The target is the VTC domain-containing protein from Marinilabilia salmonicolor.

Target sequence: MNKKYVIPSTMIPEILKALTPFYYIQEINNRTIASYATLYYDTPDFSFYHAHVNGKLNRSKVRVREYTDCDQRFLEIKRKNNKGRTRKFRIPHPHLKLAAYDFISYHIPKTTPSLLSPSLHNTFKRITLADKKFTERITIDFDISMKAPNHQKPVQLPGLTILEIKQDYFSDSLLQKILNKYRIQATSLSKYCLGMSITNNQVKSNNYKAKIHFLKKKIQL

Starting nanobody, numbered sequentially along its chain: EVQLLESGGGLVQAGDSLRLSCAASGRTEDIEAQGWFRQAPGKEREFVAAIEADGGGKYYADSVKGRFTISRDNAKNTVYLQMNSLKPEDTAIYYCAAEEDDDNAGYYKPGKFDYWGQGTQVTVSS

Computed backbone of the complex, before any changes:
Amino acid sequence: MNKKYVIPSTMIPEILKALTPFYYIQEINNRTIASYATLYYDTPDFSFYHAHVNGKLNRSKVRVREYTDCDQRFLEIKRKNNKGRTRKFRIPHPHLKLAAYDFISYHIPKTTPSLLSPSLHNTFKRITLADKKFTERITIDFDISMKAPNHQKPVQLPGLTILEIKQDYFSDSLLQKILNKYRIQATSLSKYCLGMSITNNQVKSNNYKAKIHFLKKKIQL
Amino acid sequence: EVQLLESGGGLVQAGDSLRLSCAASGRTEDIEAQGWFRQAPGKEREFVAAIEADGGGKYYADSVKGRFTISRDNAKNTVYLQMNSLKPEDTAIYYCAAEEDDDNAGYYKPGKFDYWGQGTQVTVSS
Repeated sequence: MNKKYVIPSTMIPEILKALTPFYYIQEINNRTIASYATLYYDTPDFSFYHAHVNGKLNRSKVRVREYTDCDQRFLEIKRKNNKGRTRKFRIPHPHLKLAAYDFISYHIPKTTPSLLSPSLHNTFKRITLADKKFTERITIDFDISMKAPNHQKPVQLPGLTILEIKQDYFSDSLLQKILNKYRIQATSLSKYCLGMSITNNQVKSNNYKAKIHFLKKKIQL
Repeated sequence: EVQLLESGGGLVQAGDSLRLSCAASGRTEDIEAQGWFRQAPGKEREFVAAIEADGGGKYYADSVKGRFTISRDNAKNTVYLQMNSLKPEDTAIYYCAAEEDDDNAGYYKPGKFDYWGQGTQVTVSS
């Protein structure tokens, strides 16, 4: 069970103070804030984006993600099936195109890998927590920046934080109780769809832009 | 399927160091995280440390933070637990565990370790 929330970044310290007695905080090179850079790839008609925006049950993401604090880069495929299950497959970022193409063809057989091209670049920072019983993982993504690959000026999303709660089974979460106190409800949000909708004028974006405007207004950004 | 084999346990004195190894074989490409748990006699298994495949993020139990270090050698498919400044309360059977991709189980995976080793005994005398 994965639930996502949008909050103002000013709530992060309060959330951490409430959670840290009951959660382990992930460390990377002795730091609790990790930095990520992601380059998404899509088809010429942006079929991965449109599948997500249209709520298709079977959908994919193809990306190269840099875990900058540990100097690792991975080619990643995320697939969601019609049962709402997400699988992640990854290899170290290959230097050879054919190795990348083989990996993509194996996991997304109906895709022509040579036709995939960069569609969105983003950066963000993440704090990751796991509860001490290991039934729940929380990610807190902030300092989010989005850029189209052919555009030099990134779009910053200052003050916007995306929370994700991942649970084994539906259960009450301390974070959910905190968010309910502030009347913050779960939402369907993708950093890919968000970034594409605000940086790319060749895609359907009006519904997603309206959703973001509503969420920003609700959290008073 | 994943198979895990621990090694490196033994008898040491308080203050000593010990390094545990966990060699993984089988379908290791599907592993999302690997970790160490321990079980003292008459107690439940408790978490010690974990390392994620994505970016090498690490988690430590409060009782071992600063003394234990988890690491991974991808070439050998082996995860290590370096245990420094050992205390008698660290005495336990130490189990290696691996978490597979949560999508195959239909659920999140931060605490659902699917594969377990047989354990290696660590005894710390005062």

All structures and binding effects here are computed predictions, not experimental measurements.

Step 1. In the binder's CDR3, Y107 grazes target M1, Q167 and D168, while Y108 grazes target F134 and T135. What do Y107G and Y108F do?

Result: Predicted affinity increases, and both mutations are kept. Neither new residue holds a steady contact, but binder D30 gains a salt bridge to target R87. Trimming the loop may let the binder settle differently.

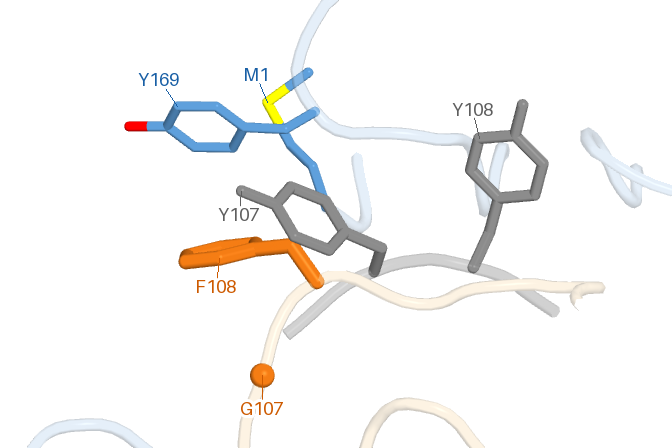
Y107G and Y108F near target M1 and Y169, with old side chains gray, new ones orange and target residues blue. The close-ups each come from a single predicted structure, whose polar contacts are dashed; the text follows the consensus of the predictions, so the two can differ.

Step 2. The backbone of binder I31 hydrogen-bonds to target R90, and binder P110 brushes target M1, T135, Q167 and D168. How do I31T and P110T fare?

Result: The variant scores level with the best design so far and is set aside. T110 rests against target D168 and binder E32 pairs with target R90, perhaps offsetting lost bonds from binder residues 30, 31 and 52.

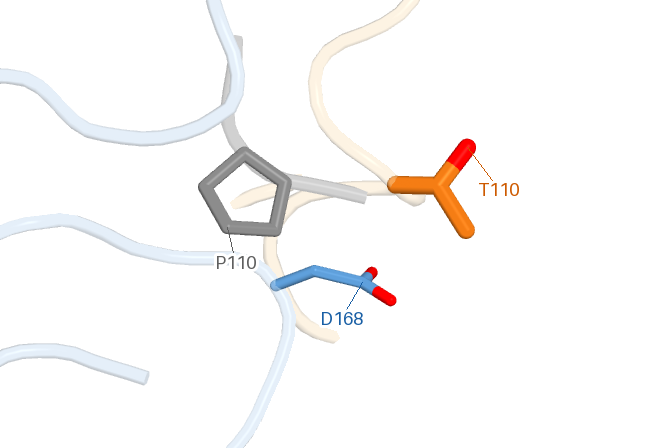
P110T beside target D168.

Step 3. Y59 in CDR2 lies against target Y24, I25, Q26, A130 and F134 and hydrogen-bonds to Q26. E99 in CDR3 forms a salt bridge with target R137. What follows from Y59I and E99Y?

Result: Predicted affinity hardly moves, and neither is kept. I59 reaches only target Y24 and Q26, and Y99 has no lasting partner. New CDR1 contacts with target F89 and R90 may compensate.

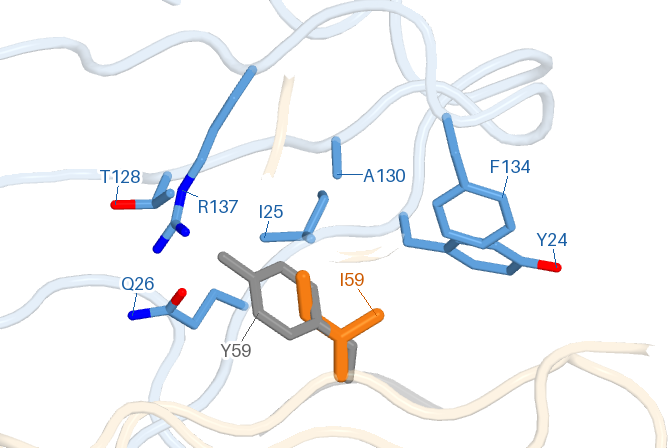
Y59I among target Y24, I25, Q26, A130 and F134.

Step 4. Binder A53 in CDR2 lightly touches target F74 and R90, and binder P110 still skims the surface around target Q167. What happens with A53P and P110E?

Result: The pair scores far below the best design so far and is dropped. No reliable binding arrangement emerges. Proline might distort CDR2, but the mutations' effects cannot be separated.

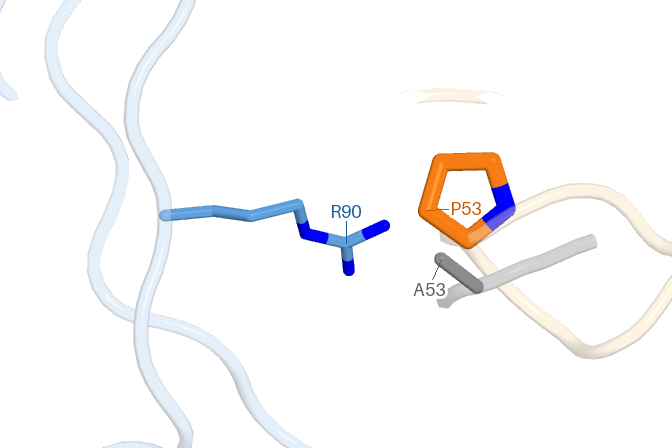
A53P near target R90.

Step 5. Neither E100 nor A105 in CDR3 touches the target consistently. What is the effect of E100L and A105R?

Result: This variant scores above the best design so far and replaces it. Both positions remain without a steady partner, and several interactions disappear, including binder D30's salt bridge. The contacts do not explain the gain.

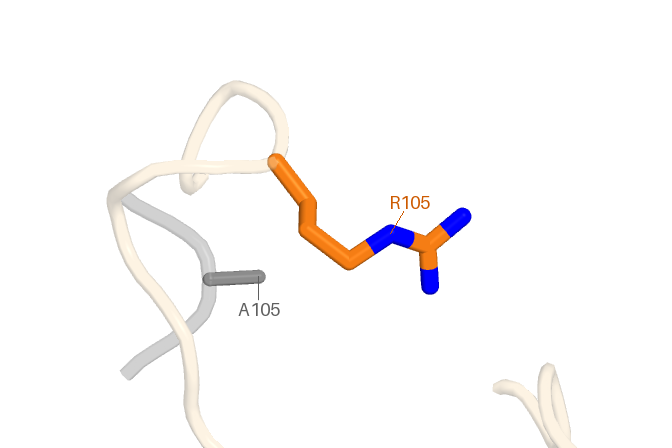
A105R, with no target residue close enough to draw.

Step 6. Binder D54 sits against target Y67, F74 and R90, with salt bridges to K88 and R90 but the target's like-charged E76 nearby. Binder F108 grazes target D168 and Y169. How do D54N and F108Y compare?

Result: Predicted affinity is essentially unchanged, so neither carries forward. N54 retains the packing, and Y108 only brushes target D168. Relief from repulsion may balance the loss of the aspartate's salt bridges.

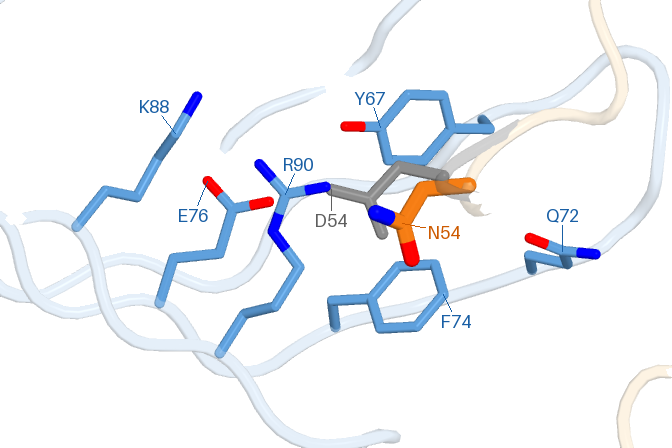
D54N with target Y67, F74, E76, K88 and R90.

Step 7. Binder A33 makes slight contact with target R137, as binder F108 does with target D168 and Y169. What comes of A33V and F108L?

Result: Predicted affinity decreases, and both are discarded. V33 adds no contact, while L108 meets target F134 through packing and a backbone hydrogen bond. The binder shifts and its Y59 leaves target Y24, I25 and F134, a plausible source of the loss.

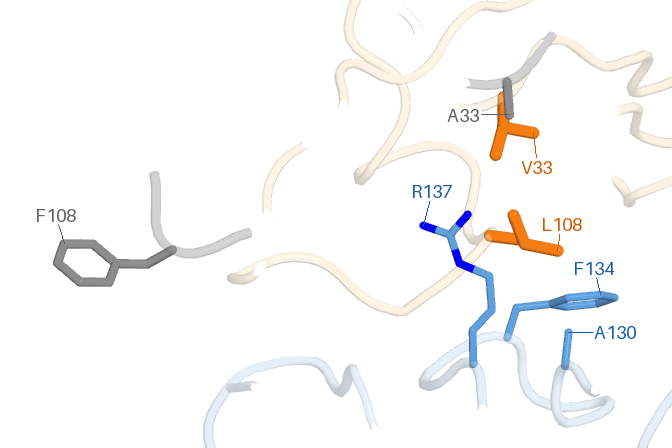
A33V and F108L with target A130, F134 and R137.

Step 8. The backbone of G55 in CDR2 hydrogen-bonds to target Q72, and binder P110 now has no stable contact. Where do G55T and P110E lead?

Result: They score below the best design so far and are left behind. T55 trades that hydrogen bond for packing against target I28 and Y67, and binder D54 loses its bridge to target K88. E110 finds no partner, but it also appears in step 4, so either mutation could be responsible.

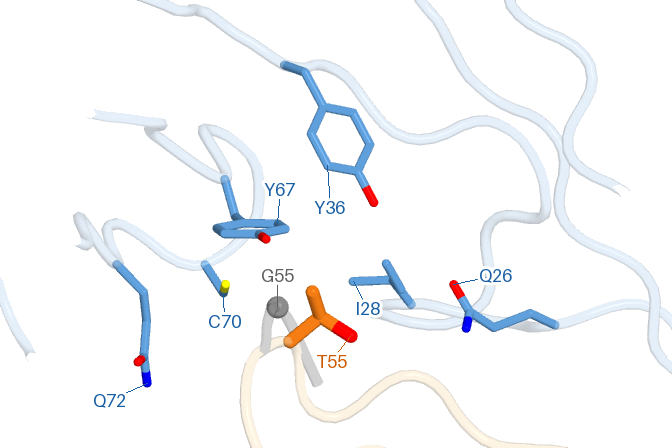
G55T near target I28, Y67 and Q72.

Step 9. Binder E29 skims target R90, and binder G55 has its bond to target Q72. What about E29D with G55F?

Result: The designs roughly tie, and the earlier one stays. D29 has no steady contact, while F55 spreads across target Y36, R65, E66, Y67, Q72 and F74. The binder moves and its D54 loses both salt bridges, possibly cancelling the added packing.

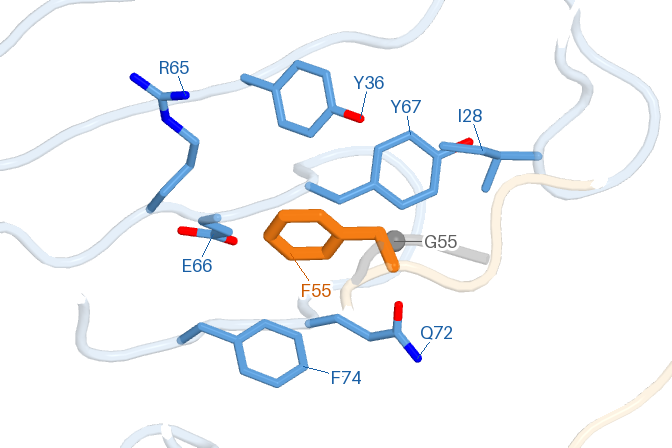
G55F among target Y36, R65, E66, Y67, Q72 and F74.

Step 10. Binder D54 still bridges to target K88 and R90, close to target E76, while N104 in CDR3 has no regular partner. What do D54Q and N104R bring?

Result: Predicted affinity increases, and both carry forward. Q54 keeps the packing against target Y67, F74 and R90 and hydrogen-bonds to R90, which also pairs with binder E32. Glutamine may avoid repulsion while reaching farther than the asparagine of step 6. R104 makes no steady contact, though it could still contribute.

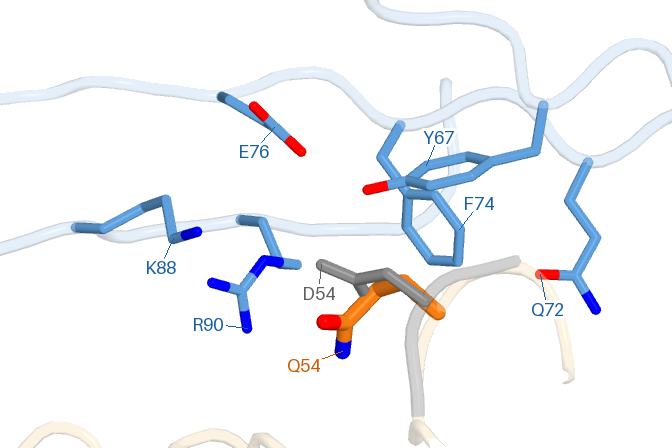
D54Q with target Y67, F74, E76, K88 and R90.

Step 11. G57 in CDR2 brushes target Q26, E27 and I28, and G106 in CDR3 has no persistent contact. How does the design respond to G57A and G106I?

Result: Predicted affinity decreases sharply, and neither is retained. A57 presses against target Q26 and I28, while I106 finds no partner. Binder E32, A50 and Q54 lose contacts with target R90, F134 and Y67, respectively. The added methyl may displace CDR2, though an effect of I106 cannot be excluded.

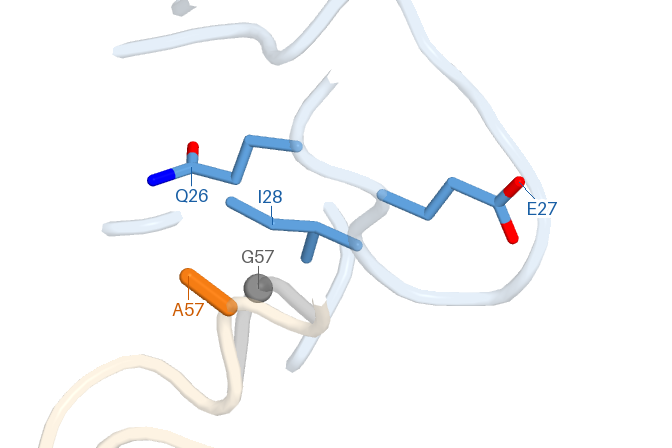
G57A beside target Q26, E27 and I28.

Step 12. In CDR3, D101 hydrogen-bonds to the backbone of target K88, and D103 grazes target R85 and R87. What is the outcome of D101N and D103A?

Result: The variant scores about the same and is not adopted. N101 preserves the bond, suggesting that it needs no charge. A103 skims target R87 and K88, and binder E32 loses its bridge to K88.

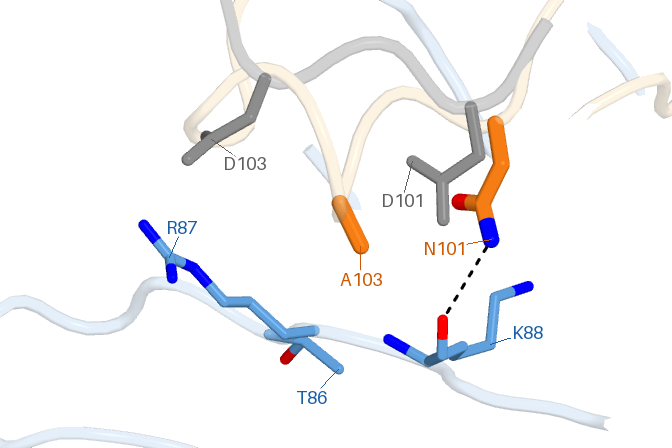
D101N and D103A near target T86, R87 and K88.

Step 13. Binder I31 now only brushes target R90, while binder Y59 covers the patch around target Y24 and F134 and bonds to Q26. How do I31L and Y59W perform?

Result: Predicted affinity holds steady, and both are passed over. L31 remains peripheral. W59 extends to target T128 and R137 but lacks the Q26 hydrogen bond, and binder E52 loses its bridge to R137, so gains and losses may cancel.

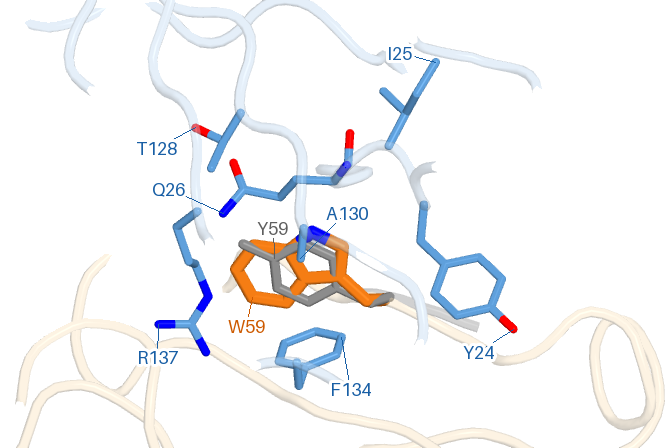
Y59W among target Y24, Q26, T128, F134 and R137.

Step 14. Binder G106 lacks a stable contact, and binder F108 lightly touches target T86. What happens with G106H and F108Y?

Result: They score on a par with the best design so far, which stands. H106 leans on target R85, and Y108 on target Y169 and F170. Extra packing here apparently adds little.

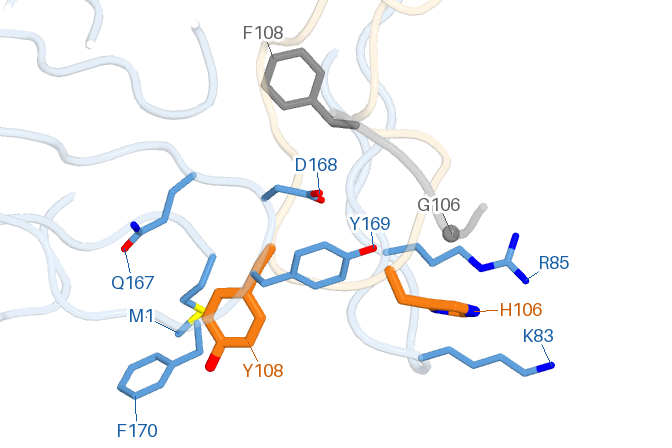
G106H and F108Y near target R85, Y169 and F170.

The best design overall carries D54Q, E100L, N104R, A105R, Y107G and Y108F. It scores far above the start, with a confidently predicted interface.

Final sequence: EVQLLESGGGLVQAGDSLRLSCAASGRTEDIEAQGWFRQAPGKEREFVAAIEAQGGGKYYADSVKGRFTISRDNAKNTVYLQMNSLKPEDTAIYYCAAELDDDRRGGFKPGKFDYWGQGTQVTVSS

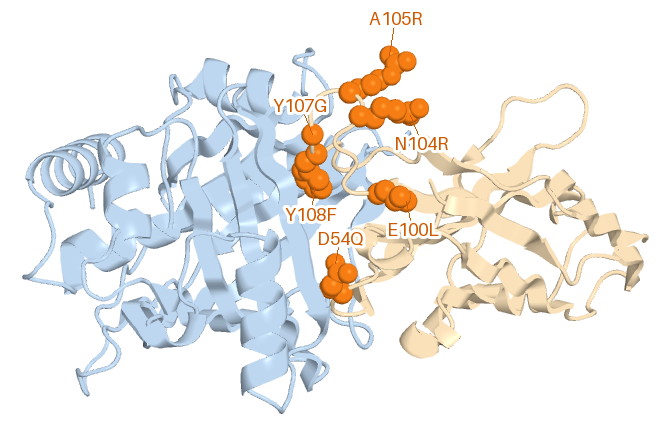
The final complex, with the target pale blue, the binder pale orange and side chains that differ from the start as orange spheres.

The predictions favor a binder anchored through CDR2. Neutral, polar Q54 meets target Y67, F74 and R90, and the binder's K58 backbone pairs with target E27. Binder F47, Y59 and F113 supply aromatic packing around target F134, although isoleucine and tryptophan are tolerated at 59 in the pairs tried. Acidic side chains meet the target's basic ones: binder E32 with K88 and R90, binder E52 and E99 with R137, and binder D62 with K132. The retained CDR3 mutations make little direct contact, so any benefit from them is probably indirect.

Because mutations come in pairs, the cautions are tentative. The predictions favor keeping binder A53, G55, G57 and P110, and avoiding A33V with F108L, G57A with G106I, and glutamate at 110. Added bulk brings no predicted gain when it costs existing CDR2 contacts.